# Substitutions in a nanobody designed against an HNH endonuclease

Target, an HNH endonuclease from Bacteroidota: MRKGISAKLKQQIALRANFRCEYCLLPDKVSFYNFHIDHIRSLKHGGSSEVDNLAYCCPDCNHFKGTDIGSYTIDDELVRFFNPRIELWKDNFEIINGLILSKTDIAKVTEQIFKFNDVDRVIFRIELIKLGLY

Starting nanobody, numbered sequentially along the chain: QVQLVESGGGLVQPGGSLRLSCAASGSVSRFNIMGWYRQAPGEQRESVASMIGRDGIYYADSVKGRFTISRDNAKNTVALQMNSLKPEDTAVYYCHAGGYRISRYSEYWGQGTQVTVSS

Predicted structure:
Amino acid sequence: MRKGISAKLKQQIALRANFRCEYCLLPDKVSFYNFHIDHIRSLKHGGSSEVDNLAYCCPDCNHFKGTDIGSYTIDDELVRFFNPRIELWKDNFEIINGLILSKTDIAKVTEQIFKFNDVDRVIFRIELIKLGLY
Amino acid sequence: QVQLVESGGGLVQPGGSLRLSCAASGSVSRFNIMGWYRQAPGEQRESVASMIGRDGIYYADSVKGRFTISRDNAKNTVALQMNSLKPEDTAVYYCHAGGYRISRYSEYWGQGTQVTVSS
Repeated sequence: MRKGISAKLKQQIALRANFRCEYCLLPDKVSFYNFHIDHIRSLKHGGSSEVDNLAYCCPDCNHFKGTDIGSYTIDDELVRFFNPRIELWKDNFEIINGLILSKTDIAKVTEQIFKFNDVDRVIFRIELIKLGLY
Repeated sequence: QVQLVESGGGLVQPGGSLRLSCAASGSVSRFNIMGWYRQAPGEQRESVASMIGRDGIYYADSVKGRFTISRDNAKNTVALQMNSLKPEDTAVYYCHAGGYRISRYSEYWGQGTQVTVSS
């Protein structure tokens, strides 16, 4: 029988993430909704509940990711999503004026499926930048 | 539909205090951002103080230590306590509310209330 993720472990994962979404870097303090513990490789696809498969995740990114683990490039190549346990965010993404720009194929499929740059998400990040919170 | 109703503006001497209040119609949980902007004649509207989410608070450098923003969820209001007022605080103050949920951001503005600090 498998136990859920303990409160202590959830706190450790949040601290490891510096209390930010590990996909879009949104800080949890600006959200009324609790952040999620995301299975990077989802349970549906055989992912484990070990700390090396867990990420701190905002409600938006959790909603859009669902159980998906990758998508296709414009050239029809299957590419997995960005994995915050093994890849550096700065090597894959760049923030410009509230937009999260993608530097790699992994970043691009992640950005598109997670909808990082939906207009209202960008507008919200621009406001947070003005307030020194993003 | 959301409506923001402001009160508490007026004329005050330098060093004085005012308390601005803004009542928002609708659920308090709809607003990720509630706060105050101000605009002096000939200037751009600037953020003064905001509460964001559960624990986010912003103050402009020019008001830190003098102004305090607070929220009363039971009354669905946000307030700005303004102490040690200076002539440069003279402006129209606007209540601002922003709701963000799953890639949807909406914002609302009050009509503005004049604050005048006469030297």

All structures and effects described here were predicted by modelling, and none was measured experimentally.

## p.Phe31Ile

The CDR1 substitution p.Phe31Ile left predicted affinity about the same. Both side chains only grazed target Phe32, suggesting that the binder's aromatic ring contributed little. The starting nanobody remained the parent sequence, the design on which each mutant was built and against which it was compared.

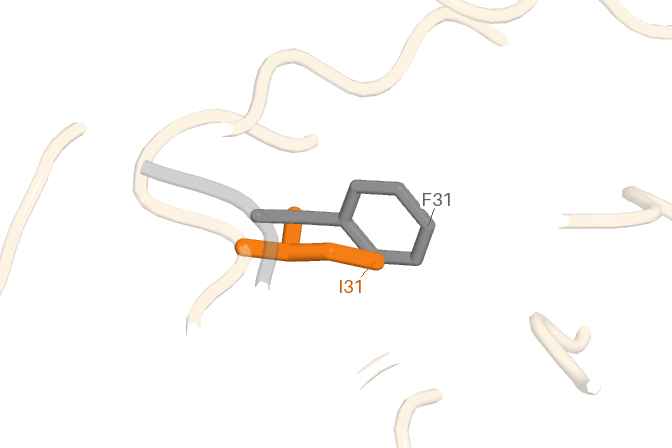
Close-up of p.Phe31Ile, with the old side chain gray and the new one orange; target residues, blue in these close-ups, are too distant to appear here. Throughout, dashed lines are the polar contacts of just the one model drawn; the text counts only contacts that most of the models share.

## p.Gly56Arg

Computed binding held steady with p.Gly56Arg in CDR2. Glycine had formed a backbone-to-backbone hydrogen bond with target Lys29. Arginine instead lay against that lysine, bringing two positive charges together, and two packing contacts disappeared elsewhere. These contacts did not explain the absence of a penalty. The parent sequence was kept.

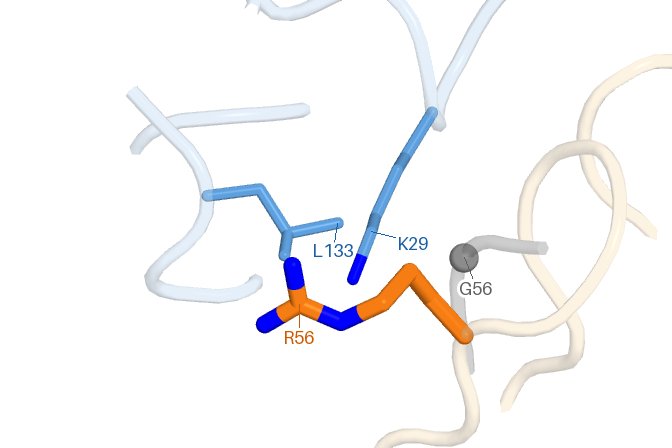
The p.Gly56Arg substitution beside target Lys29 and Leu133.

## p.Asp55Ser/p.Arg104Thr/p.Tyr105Phe

Predicted affinity fell for p.Asp55Ser/p.Arg104Thr/p.Tyr105Phe, and the mutant could not be placed reliably on the target. In the parent sequence, Asp55 in CDR2 bonded through its backbone to target Lys29. In CDR3, Arg104 brushed target Asp120, while Tyr105 lay against target Asp120, Ile123 and Phe124. No single substitution could be blamed, and all were discarded.

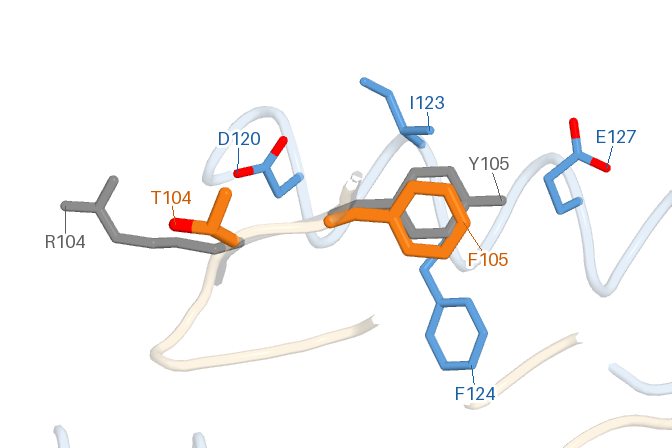
The p.Tyr105Phe and p.Arg104Thr substitutions with target Asp120, Ile123, Phe124 and Glu127.

## p.Ile33Val/p.Tyr100Met

The mutant p.Ile33Val/p.Tyr100Met showed no clear change in predicted affinity. Ile33 in CDR1 had rested against target Phe124 and Glu127, whereas the shorter valine scarcely reached Phe124. In CDR3, methionine lost the hydrogen bond from Tyr100 to target Asp60, but kept contact with target Arg121 and Phe124 and added Asp120. That packing may have compensated in this mutant. Neither substitution was retained.

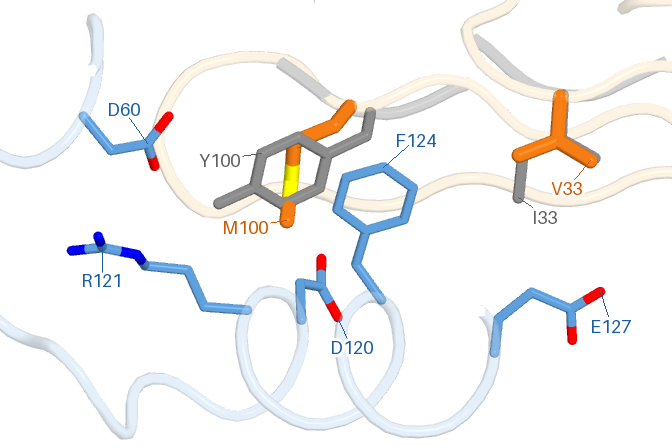
The p.Tyr100Met and p.Ile33Val substitutions with target Asp60, Asp120, Arg121, Phe124 and Glu127.

## p.Ile52Trp/p.Arg54Phe/p.Tyr100Ile

With p.Ile52Trp/p.Arg54Phe/p.Tyr100Ile, computed binding went down and the binding mode became uncertain. Ile52 in CDR2 had occupied a hydrophobic patch formed by target Val30, Leu131 and Leu133. Nearby Arg54 had hydrogen-bonded to target Lys29, Phe32 and Asn34, and Tyr100 to target Asp60. Crowding by tryptophan or the loss of polar side chains could have been responsible. The parent sequence stood.

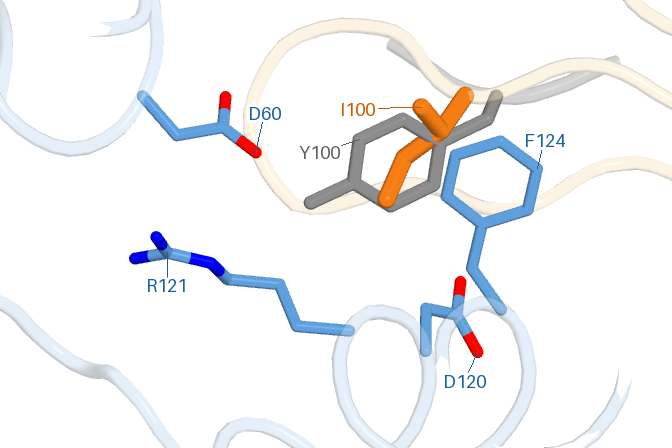
The p.Tyr100Ile substitution with target Asp60, Asp120, Arg121 and Phe124.

## p.Asn32Trp

Predicted affinity was essentially unaltered by p.Asn32Trp in CDR1. Asparagine had touched only target Phe124, while tryptophan also spread across target Val30, Ser31, Phe32 and Tyr33. However, binder Tyr100 lost contact with target Arg121, and binder Ser103 with target Asp118. Gains in one loop may have been offset in another, and the substitution was not adopted.

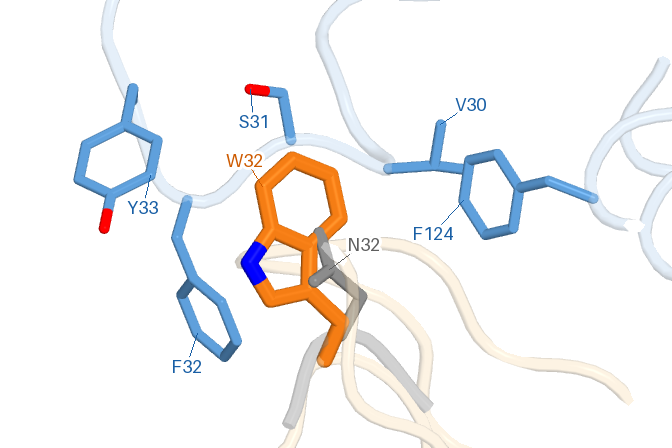
The p.Asn32Trp substitution with target Val30, Ser31, Phe32, Tyr33 and Phe124.

## p.Phe31Thr/p.Ser50Met/p.Tyr100Phe

The combination p.Phe31Thr/p.Ser50Met/p.Tyr100Phe decreased predicted affinity and yielded no dependable model of the complex. Binder Phe31 and Ser50 (CDR2) had made only marginal contact with target Phe32 and Leu131, respectively. Phenylalanine at position 100 lacked the hydroxyl needed to bond with target Asp60, and methionine added bulk at position 50. Their effects could not be separated, and the mutant was dropped.

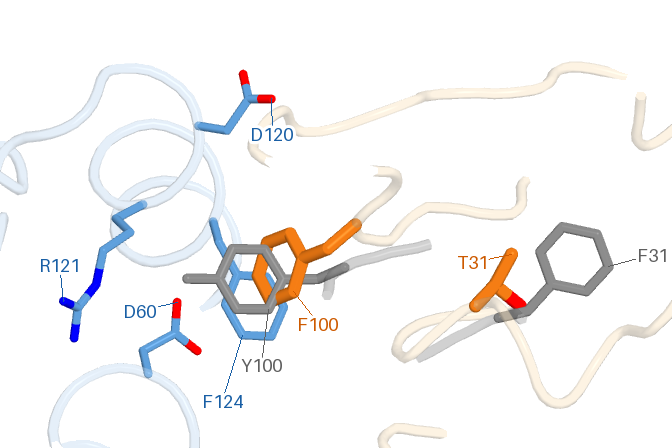
The p.Tyr100Phe and p.Phe31Thr substitutions, laid onto the earlier design's pose, with target Asp60, Asp120, Arg121 and Phe124.

## p.Ile52Val

Predicted affinity rose sharply with p.Ile52Val. Valine, one carbon smaller, kept the contacts with target Val30 and Leu133 but gave up Leu131, which binder Ser50 now met more closely. Binder Arg71 also reached target Phe32, although Ser103 lost packing against target Asp118. The smaller hydrophobic side chain probably let the surrounding binder surface settle better against the target. This mutant became the parent sequence.

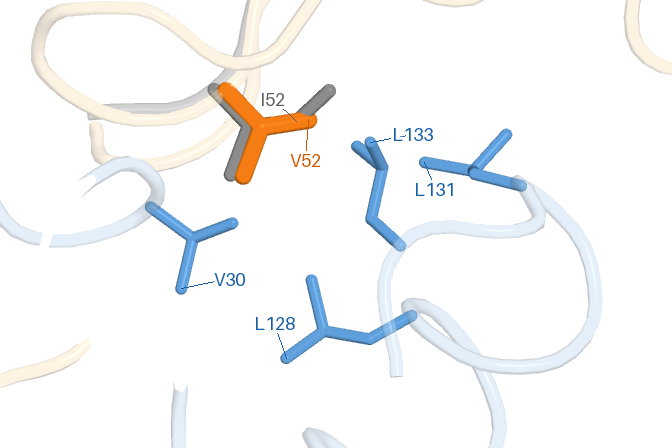
The p.Ile52Val substitution with target Val30, Leu128, Leu131 and Leu133.

## p.Glu107Gln

Computed binding went up with p.Glu107Gln in CDR3. The binder's glutamate had sat close to the similarly charged target Glu127. Glutamine, alike in size but neutral, made only a glancing contact with target Ile123. The gain therefore seemed to come from relieving repulsion, and the substitution was carried forward.

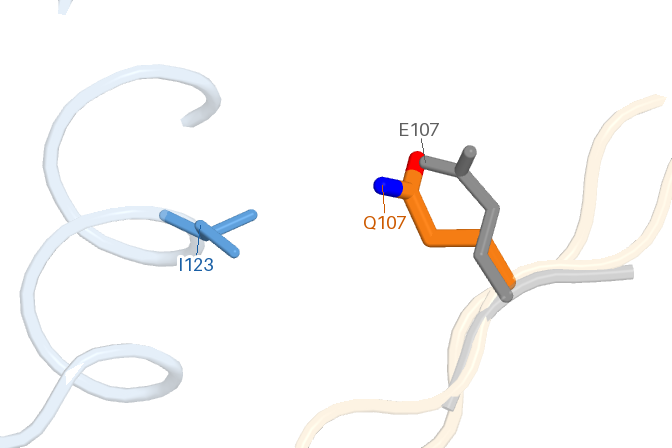
The p.Glu107Gln substitution near target Ile123.

## p.Asp55Tyr/p.Arg101Leu/p.Arg104Asp

For p.Asp55Tyr/p.Arg101Leu/p.Arg104Asp, predicted affinity decreased. Tyr55 preserved the contacts with target Lys29, Leu101 in CDR3 pressed more closely against target Tyr33, and Asp104 gained a backbone hydrogen bond to target Asp120. Yet the unchanged binder Tyr100 lost its hold on target Asp60 and Arg121. That loss, or the new negative charge near target Asp120, may have outweighed the gains. The parent sequence was kept.

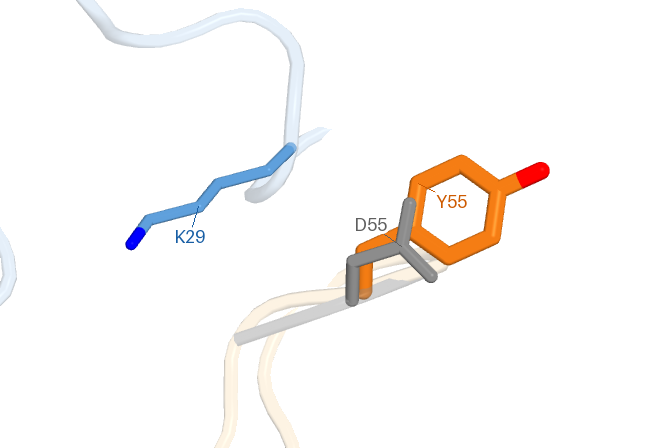
The p.Asp55Tyr substitution beside target Lys29.

## p.Arg54Tyr/p.Tyr105Gly

A large fall in predicted affinity followed p.Arg54Tyr/p.Tyr105Gly, with no trustworthy placement of the binder. Arg54 had contacted target Lys29 and the loop containing Ser31, Phe32 and Asn34. Tyr105 had covered target Asp120, Ile123 and Phe124, which glycine had no side chain to do. Both parts of the interface may have been weakened at once, and the pair was rejected.

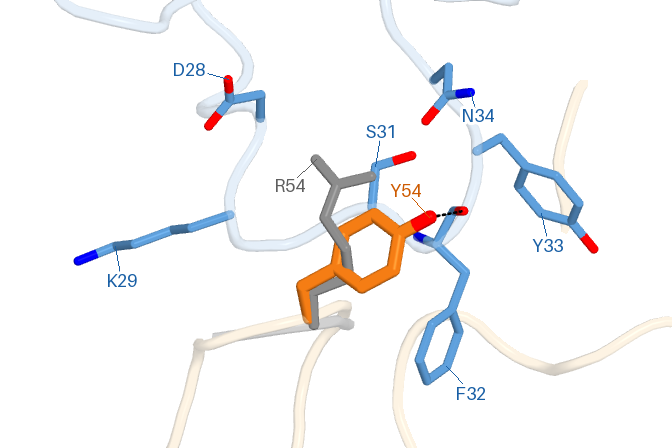
The p.Arg54Tyr substitution with target Lys29, Ser31, Phe32, Tyr33 and Asn34.

## p.Arg54Lys/p.Arg104Thr

Computed binding stayed level for p.Arg54Lys/p.Arg104Thr. Lysine kept the backbone bond to target Lys29 and lay along target Ser31 and Phe32, but lost arginine's hydrogen bonds to Ser31 and Asn34. Thr104, like arginine, only skimmed target Asp120, while binder Ser103 gained a hydrogen bond to target Asp118. A long, positively charged side chain appeared sufficient at position 54 in this context. The parent sequence was unchanged.

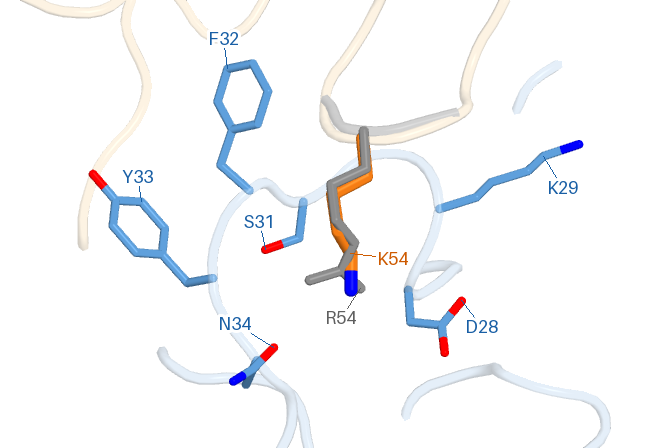
The p.Arg54Lys substitution with target Lys29, Ser31, Phe32, Tyr33 and Asn34.

## p.Tyr105Arg

On its own, p.Tyr105Arg made predicted affinity fall. Arginine touched target Val119 and Ile123, but lost tyrosine's packing against target Asp120 and Phe124 and its backbone bond to Asp120. Binder Tyr100 also disengaged from target Asp60 and Arg121. The tyrosine at position 105 may thus have helped seat CDR3 against this helix, and it was retained.

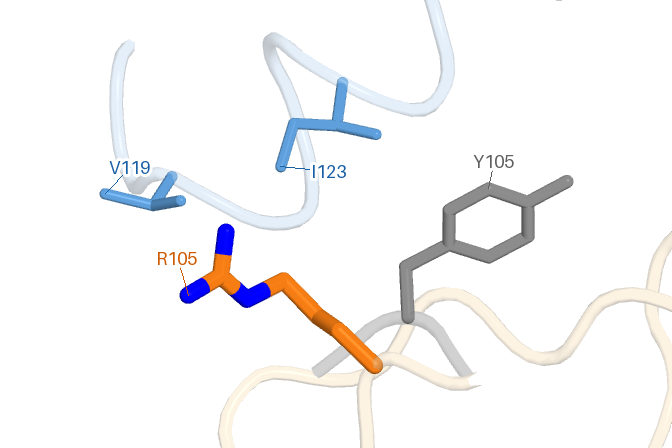
The p.Tyr105Arg substitution, with the old binder laid onto the new pose, beside target Val119 and Ile123.

## p.Ile102Asn/p.Ser103Ala

Predicted affinity increased with the CDR3 pair p.Ile102Asn/p.Ser103Ala. Isoleucine had lain against target Pro59, Asp60, His63 and Phe64, whereas asparagine only brushed Asp60. Alanine lost serine's side-chain hydrogen bond to target Asp60, but kept the backbone bond and the packing against target Phe64 and Arg121. These reduced contacts did not account for the improvement. Both substitutions entered the parent sequence.

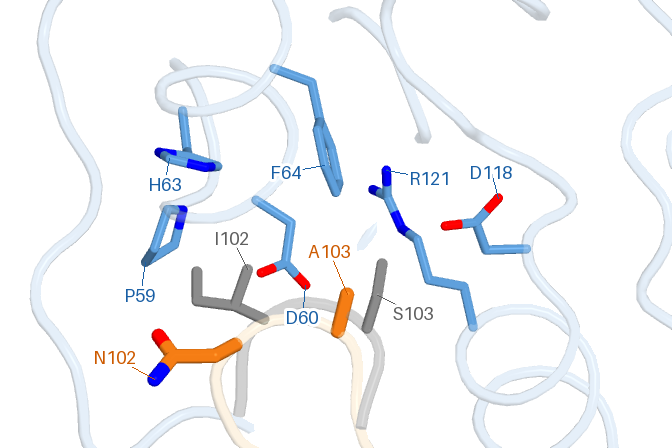
The p.Ser103Ala and p.Ile102Asn substitutions with target Pro59, Asp60, His63, Phe64, Asp118 and Arg121.

## p.Tyr58Arg

In CDR2, p.Tyr58Arg sent computed binding down. Tyrosine had rested on target Leu131, while arginine hydrogen-bonded to that residue's backbone. Despite some new contacts elsewhere, binder Arg54, Asp55 and Gly56 all lost their backbone bonds to target Lys29. An aromatic ring probably suited the leucine better than a flexible, charged side chain. The substitution was discarded.

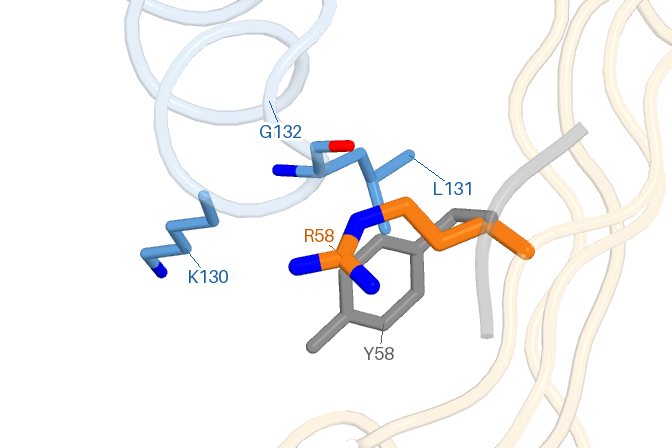
The p.Tyr58Arg substitution with target Lys130, Leu131 and Gly132.

## p.Tyr100Met

Predicted affinity fell steeply with p.Tyr100Met alone. Methionine touched only target Asp120, losing tyrosine's contacts with target Asp60, Arg121 and Phe124. Binder Tyr37 also lost its hydrogen bond to target Glu127, and Ala103 its contacts with target Asp60 and Phe64. Methionine had been tolerated alongside p.Ile33Val in the starting sequence, where it still reached target Arg121 and Phe124, so its effect apparently depended on the surrounding residues. Tyr100 was kept.

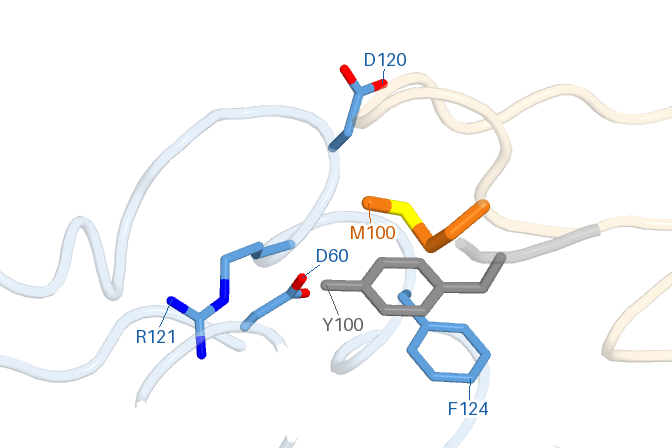
The p.Tyr100Met substitution with target Asp60, Asp120, Arg121 and Phe124.

## p.Arg30Gly/p.Phe31Ile/p.Tyr58Arg

The mutant p.Arg30Gly/p.Phe31Ile/p.Tyr58Arg showed decreased predicted affinity. Glycine removed the contact between Arg30 in CDR1 and target Phe32, which position 31 still only grazed. Arg58 this time lay against target Leu131, as tyrosine had. Because p.Tyr58Arg had been unfavorable alone, it was a likely contributor, though the loss of Arg30 may also have mattered. The parent sequence stood.

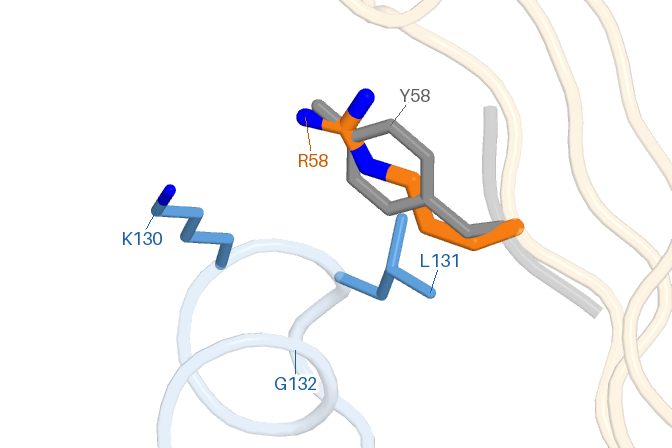
The p.Tyr58Arg substitution in this mutant, with target Lys130, Leu131 and Gly132.

## p.Ser29Ala/p.Phe31Ile/p.Gly99Ile

With p.Ser29Ala/p.Phe31Ile/p.Gly99Ile, predicted affinity rose. Neither position 29 in CDR1 nor position 99 in CDR3 made a lasting target contact before or after, and position 31 remained at the fringe of target Phe32. Direct contacts did not explain the gain. Replacing the flexible glycine might have stiffened CDR3, but that substitution was not examined alone. All three were carried forward.

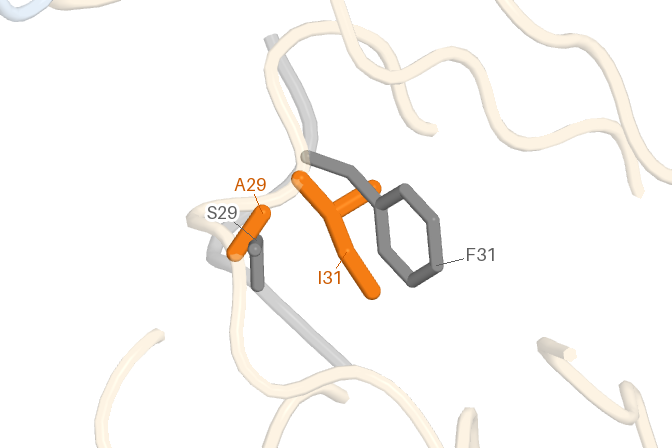
The p.Phe31Ile and p.Ser29Ala substitutions, with no target residue near enough to be drawn.

## p.Ser29Ala/p.Phe31Ile/p.Ile52Val/p.Gly99Ile/p.Ile102Asn/p.Ser103Ala/p.Glu107Gln

The best design carried these seven substitutions. Its predicted affinity was far above that of the starting nanobody, and its interface was modelled with confidence.

Final sequence: QVQLVESGGGLVQPGGSLRLSCAASGSVARINIMGWYRQAPGEQRESVASMVGRDGIYYADSVKGRFTISRDNAKNTVALQMNSLKPEDTAVYYCHAGIYRNARYSQYWGQGTQVTVSS

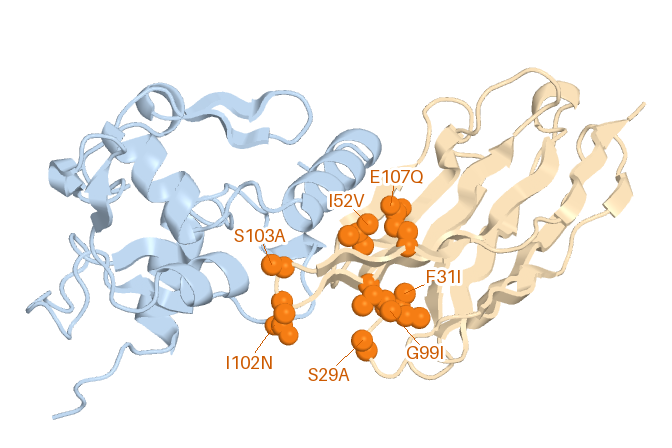
The final complex, with the target pale blue, the binder pale orange and the side chains that differ from the start shown as orange spheres.

## Features favored by the target

The predictions favored tyrosines at binder positions 100 and 105, both lying against target Phe124. Tyr100 also bridged to target Asp60 and Arg121, while Tyr105 covered target Asp120 and Ile123. Small Ala103 fitted against target Phe64 and Arg121 and bonded to Asp60 through its backbone. Near target Glu127, framework Tyr37 supplied a hydrogen bond, and neutral glutamine was preferred to glutamate at position 107.

In CDR2, the models favored a compact hydrophobic residue at position 52, facing target Val30 and Leu133, and tyrosine at position 58, against target Leu131. The backbone of binder residues 54 to 56 engaged target Lys29, with a long basic side chain at position 54 lying along target Phe32.

The predictions argued against a negative charge beside target Glu127, arginine at binder position 58 or 105, and methionine at position 100 in the improved background. Aromatic residues at position 54 fared poorly, though only in combination with other substitutions. Extra contact alone, as with tryptophan at position 32, did not raise predicted affinity.